Scientist: The target is an amino acid ABC transporter substrate-binding protein from Gammaproteobacteria.

Target sequence: MKGRWRRGLLLSLAISLGAHAGEVQLVTGDDYAPLTGKSLAGAGVMSEVVQAAFARSGMSSSLAWQPWNRGYLMTRRGEYDATFPYIRAERRERDFLYSAPLYVSEQHLFSRAGDALELEDLARNGQLRLCHPLGWQLPRGVQAQVEQGLLIRHSPPGLAECAQLLLLGRDDLFVADLLLGHHALLSTGATGWRFHVSRSVLSRQTMHLIVPRSRAGAKALIERFDQGLAALRASGDYQRLIERMLANDALAEVQPFDEAR

Starting minibinder: MSYSFEIAELASKVYLVRAFDADGEYLATYKVIQLNGPPEQPDFYFEKVELGKSLPDDDSEAFAQIQDALWDQALEELALQD

Colleague: Every structure and binding outcome we discuss is computed rather than measured.

Scientist: Is the variant with binder swaps N36D and W71E worse at binding than the starting design?

Colleague: No, it is predicted to be better and becomes the reference, the design that further swaps build on. In the binder's helix, W71 lay against target Y72 and R91, whereas E71 meets target L73 and forms salt bridges with R76 and R91. In the binder's loop, D36 keeps a hydrogen bond to the backbone of target N69 and adds one to that of W68. Acids plausibly suit these arginines and backbone groups, but the pose also shifts, and neither swap is isolated.

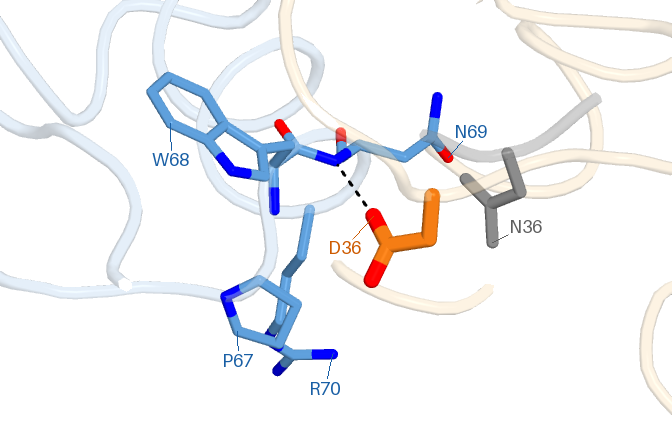
N36D beside target P67, W68 and N69, with the old side chain gray, the new one orange and target residues blue. Each close-up shows one of several predicted models, with close polar atoms joined by dashes; the description keeps to bonds found in a majority of the models.

Scientist: Compared with the reference, does P39M with D68W improve binding?

Colleague: No, predicted binding is on a par, so the reference stays. In the loop, M39 keeps target Y32 but exchanges W68, P85 and Y86 for I87. Binder position 68 gives up salt bridges to target R91 and R94, though its tryptophan rests against both. The new contacts may offset the lost ones.

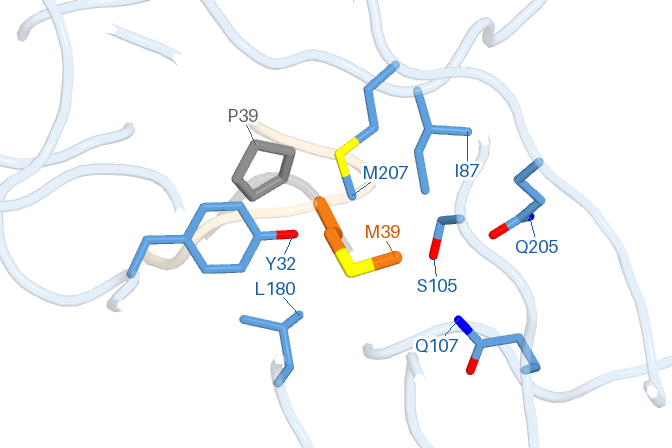
P39M with target Y32, I87 and M207.

Scientist: Characterise the outcome of A8R, Q34N, D36N and Y45S.

Colleague: Impaired binding is predicted, and the swaps are dropped. Binder N34 and N36 preserve hydrogen bonds to target N69, and R8 reaches the target's N-terminal stretch. However, the small S45 loses the contact that this strand's tyrosine made with target L134. That loss, or removing the charge at binder position 36, could contribute.

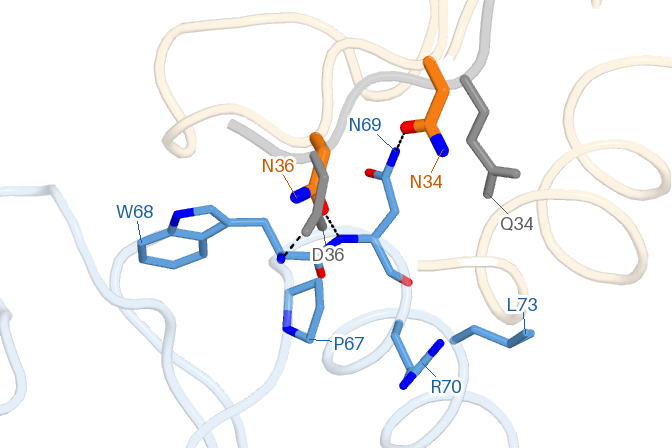
D36N and Q34N near target P67, W68 and N69.

Scientist: Is the I7F and D43M variant worse than the reference?

Colleague: No, it is modelled as better and becomes the reference. Binder position 7 has no steady target contact either way. Loop position 43 trades a salt bridge with target R92 for packing against N69, Y72 and L73. A flexible, nonpolar chain may suit that surface, although an indirect effect of F7 remains possible.

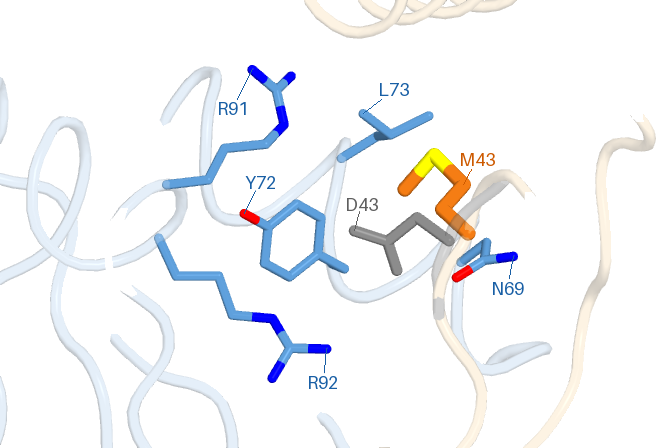
D43M among target N69, Y72, L73 and R92.

Scientist: Do L35S and Q41L improve binding?

Colleague: No, predicted binding declines sharply, so neither is kept. In the loop, S35 loses leucine's nonpolar contact with target L134. Binder L41 still touches target W136, but its side chain cannot make glutamine's hydrogen bond to the L134 backbone. Losing both holds on L134 may explain the drop.

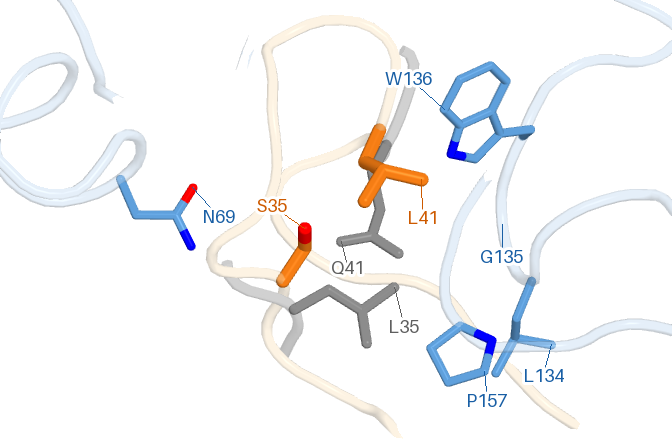
Q41L and L35S with target N69, L134 and W136.

Scientist: What is the outcome of A11G, A62E, L80F and Q81K?

Colleague: Improved binding is predicted, and all four enter the reference. Near the binder's C-terminus, L80 had no steady contact, while F80 lies against target R70 and M74. Binder K81 only grazes R70, losing glutamine's hydrogen bond, and positions 11 and 62 stay off the interface. The aromatic ring is a plausible contributor, but its effect is not isolated.

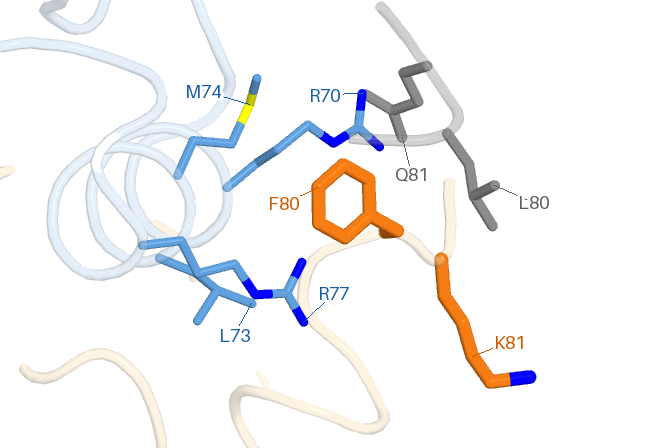
L80F and Q81K near target R70 and M74, with the old binder laid onto the new pose.

Scientist: Is the P42Y and F80W variant a weaker binder?

Colleague: Yes, it is predicted to be weaker, and the reference stands. Binder P42 touched target G135, and Y42 adds a backbone hydrogen bond there and contact with Q137. Binder W80 keeps target R70 and M74 and adds L73. These apparent gains do not explain the decline.

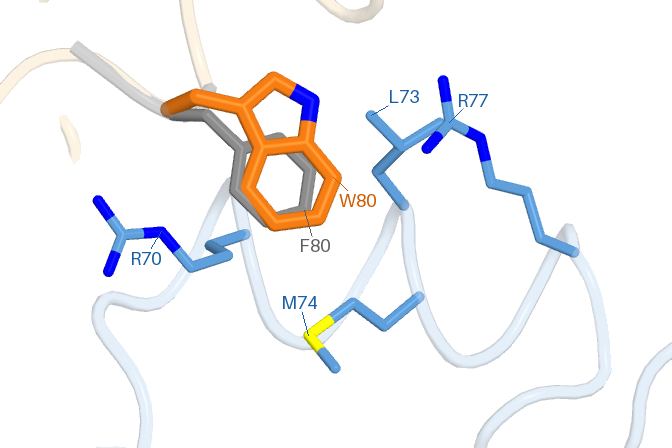
F80W beside target R70, L73, M74 and R77.

Scientist: Does E76L improve on the reference?

Colleague: No, computed binding is about level, so E76 stays. Leucine keeps this helix position against target L73 but loses the salt bridges to R76 and R77. Those bridges seem dispensable, perhaps because water competes for the charges.

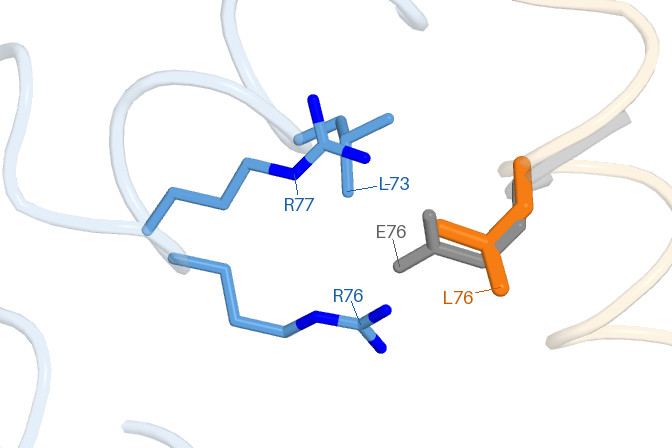
E76L with target L73, R76 and R77.

Scientist: Characterise the outcome of P38T with D68E.

Colleague: Strongly impaired binding is predicted, and both are discarded. Binder T38 still touches target Y32 and W68, and binder E68 keeps the salt bridge to target R94. Yet binder D36 loses its hydrogen bonds to the target backbone at W68 and N69. Proline's rigidity may help position the loop, though D68E could share the blame.

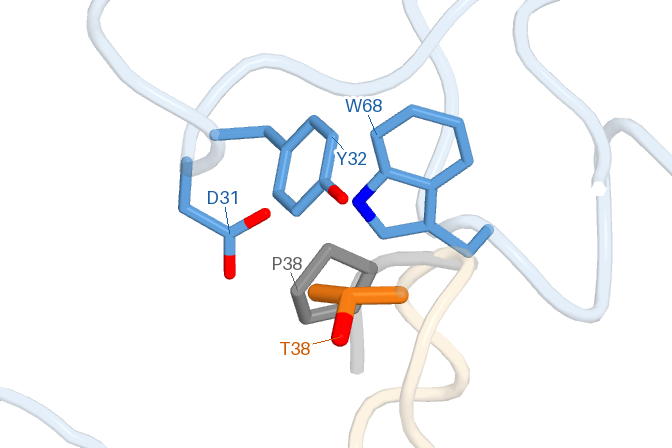
P38T beside target D31, Y32 and W68.

Scientist: Is the M43L and A79E variant worse?

Colleague: Yes, it is predicted to be far worse and is set aside. Binder L43 retains methionine's contacts with target N69 and Y72. In the helix, E79 loses alanine's contact with target L73, and elsewhere binder L35 and P38 lose target L134 and W68, respectively. A large, charged residue may fit poorly where alanine sat, but leucine's branching could also matter.

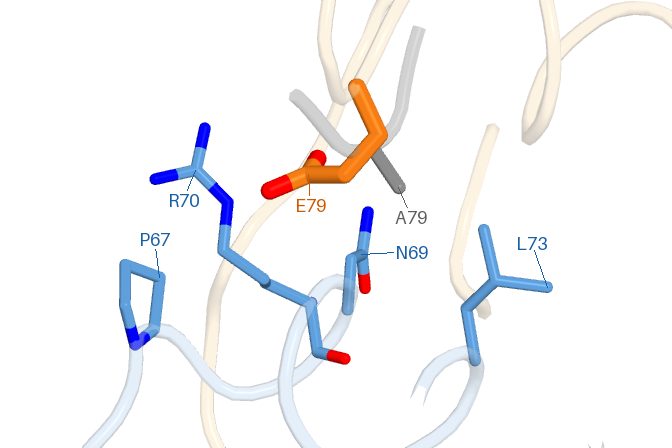
A79E among target P67, N69, R70 and L73.

Scientist: Does I33W with Q34D improve binding?

Colleague: No, modelled binding is comparable, and the reference is unchanged. Both strand positions previously just brushed the target. Now W33 rests against target L134 and D34 hydrogen-bonds to target N69, with no evident net benefit.

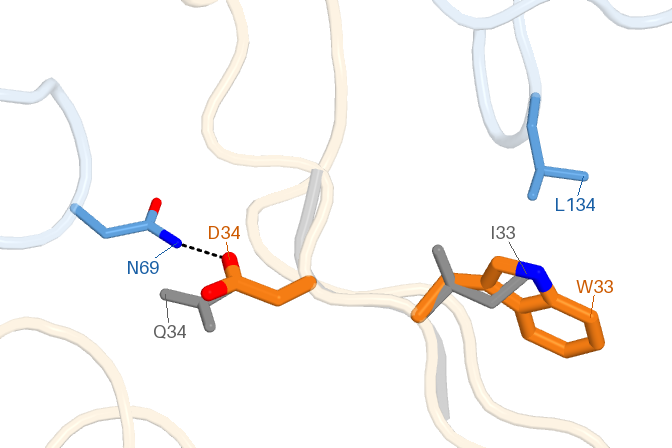
I33W and Q34D with target N69 and L134.

Scientist: What comes of P39W, L75M, E76Y and F80W?

Colleague: Severely impaired binding is predicted, so none is carried forward. In the reference, binder P39 nestles among target Y32, W68, P85 and Y86, while the other three cover the target helix around L73. The variant cannot be placed reliably, so its contacts are unknown. Excess bulk is only a guess.

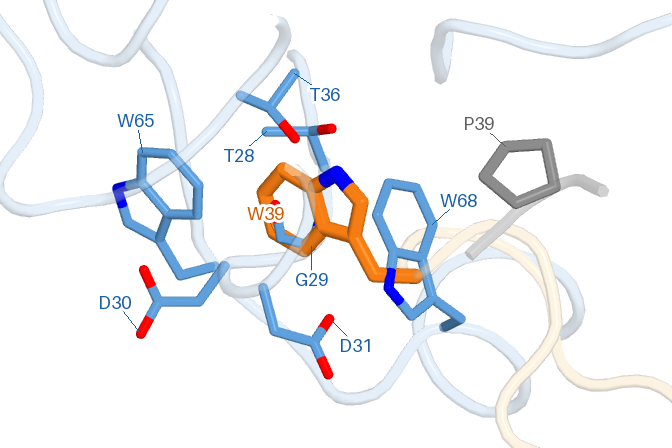
P39W near target D31, W65 and W68, with the variant laid onto the earlier design's pose.

Scientist: Is the Q41Y and M43H variant worse than the reference?

Colleague: Yes, it is expected to bind less well and is dropped. Binder H43 keeps methionine's contacts and adds a hydrogen bond to target N69. Binder Y41 stays against target W136 but loses the hydrogen bonds to the backbones of L134 and P157. As with Q41L, this suggests that the glutamine amide matters.

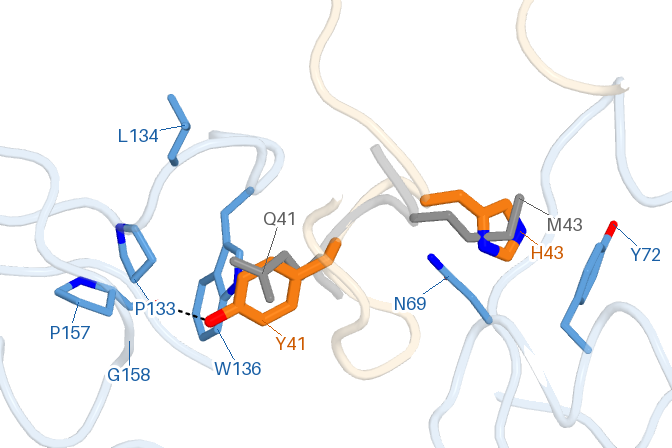
Q41Y and M43H with target N69, Y72, L134, W136 and P157.

Scientist: Do P38M and Q41W improve binding?

Colleague: No, predicted binding declines, and the reference holds. Binder M38 keeps target Y32 but loses W68, while binder W41 abandons glutamine's contacts and merely skims target R92. Binder D36 also loses its bonds to the target backbone, again suggesting that P38 organises the loop.

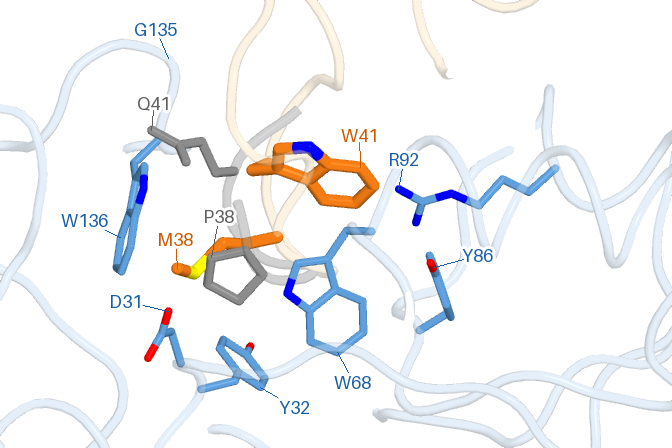
Q41W and P38M with target Y32, W68, R92 and W136.

Scientist: Characterise the outcome of P38F with P39I.

Colleague: Greatly impaired binding is predicted, so both prolines stay. Binder F38 keeps target Y32 and W68 and adds P85, but I39 loses target W68, P85 and Y86 while gaining M207. Removing both prolines may loosen a loop shaped to fit these aromatic residues.

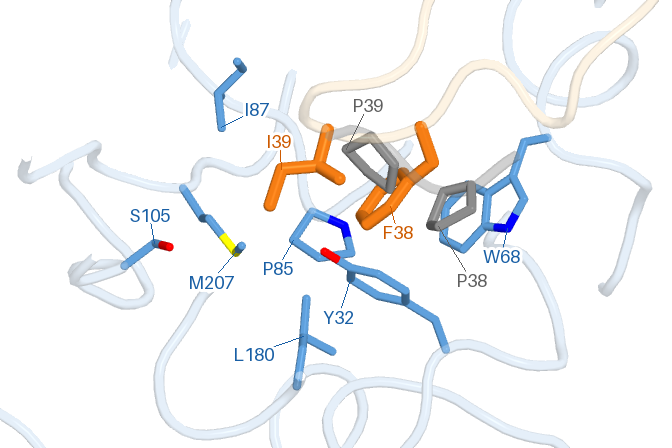
P39I and P38F among target Y32, W68, P85 and M207.

Scientist: Is the K81Y variant worse?

Colleague: No, it is predicted to be equivalent, and K81 stays. Either side chain only grazes target R70, which probably leaves little to gain or lose.

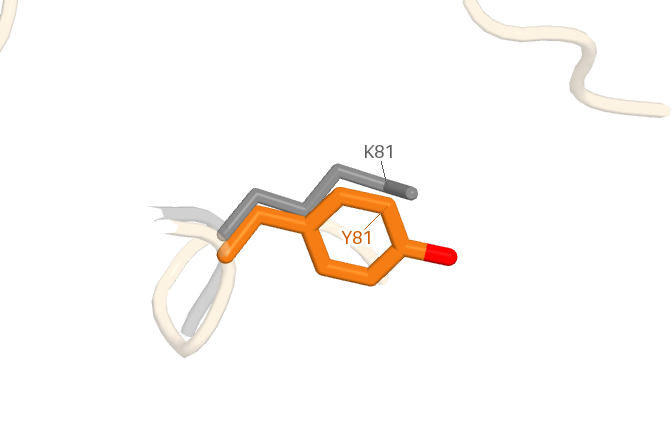
K81Y, with no target residue close enough to be drawn.

Scientist: Does P42D improve on the reference?

Colleague: Yes, predicted binding improves, and this single swap is kept. Binder D42 retains the contact with target G135 and adds a backbone-to-backbone hydrogen bond there, plus a hydrogen bond to target Q137. Unlike proline, aspartate has a backbone NH to offer. However, Y42 also made the G135 bond in a variant that fared worse, so the small polar side chain may matter too.

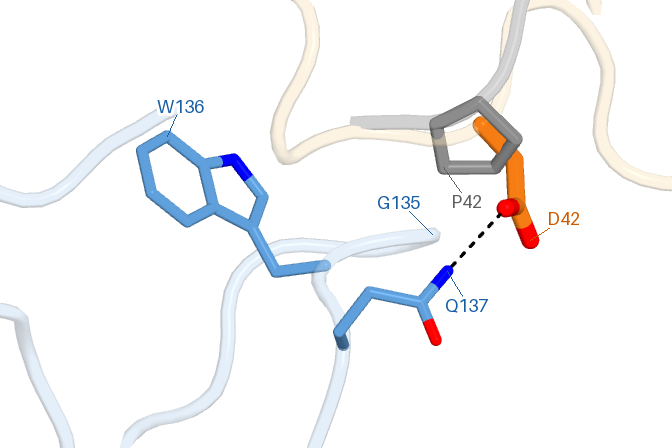
P42D beside target G135, W136 and Q137.

Scientist: Which design is best overall?

Colleague: The one carrying I7F, A11G, N36D, P42D, D43M, A62E, W71E, L80F and Q81K. It is predicted to bind far better than the start, with a confidently modelled interface.

Final sequence: MSYSFEFAELGSKVYLVRAFDADGEYLATYKVIQLDGPPEQDMFYFEKVELGKSLPDDDSEEFAQIQDALEDQALEELAFKD

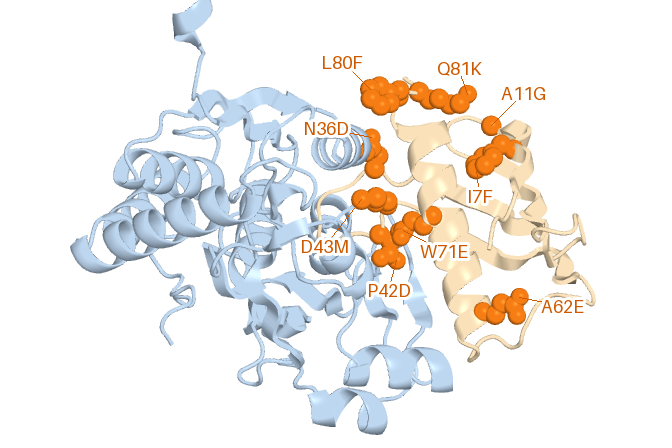
The whole final complex, with the target pale blue, the binder pale orange and side chains that differ from the start as orange spheres.

Scientist: What does this target want from a binder?

Colleague: The predictions favor a well-shaped loop working with an acidic helix, though most swaps came in groups, so individual preferences are inferred. In the binder's loop, P38 and P39 fit against target Y32 and W68, and D36 bonds to the target backbone at W68 and N69. Binder E40, Q41 and D42 hydrogen-bond along the target loop from L134 to Q137. Binder L35 and Y45 cover target L134, while M43 offers a flexible nonpolar chain to target Y72.

Along the binder's helix, acids such as D68 and D72 pair with target R76, R91 and R94, although binder E76 can become leucine at little predicted cost. Nonpolar L75, small A79 and the adjoining aromatic F80 cover the target helix from N69 to M74.

The predictions argue against replacing binder P38, exchanging Q41 for a hydrophobic or aromatic residue, or adding several bulky side chains at once. They favor preserving the loop's shape and its hydrogen bonds to the target backbone over simply adding contacts.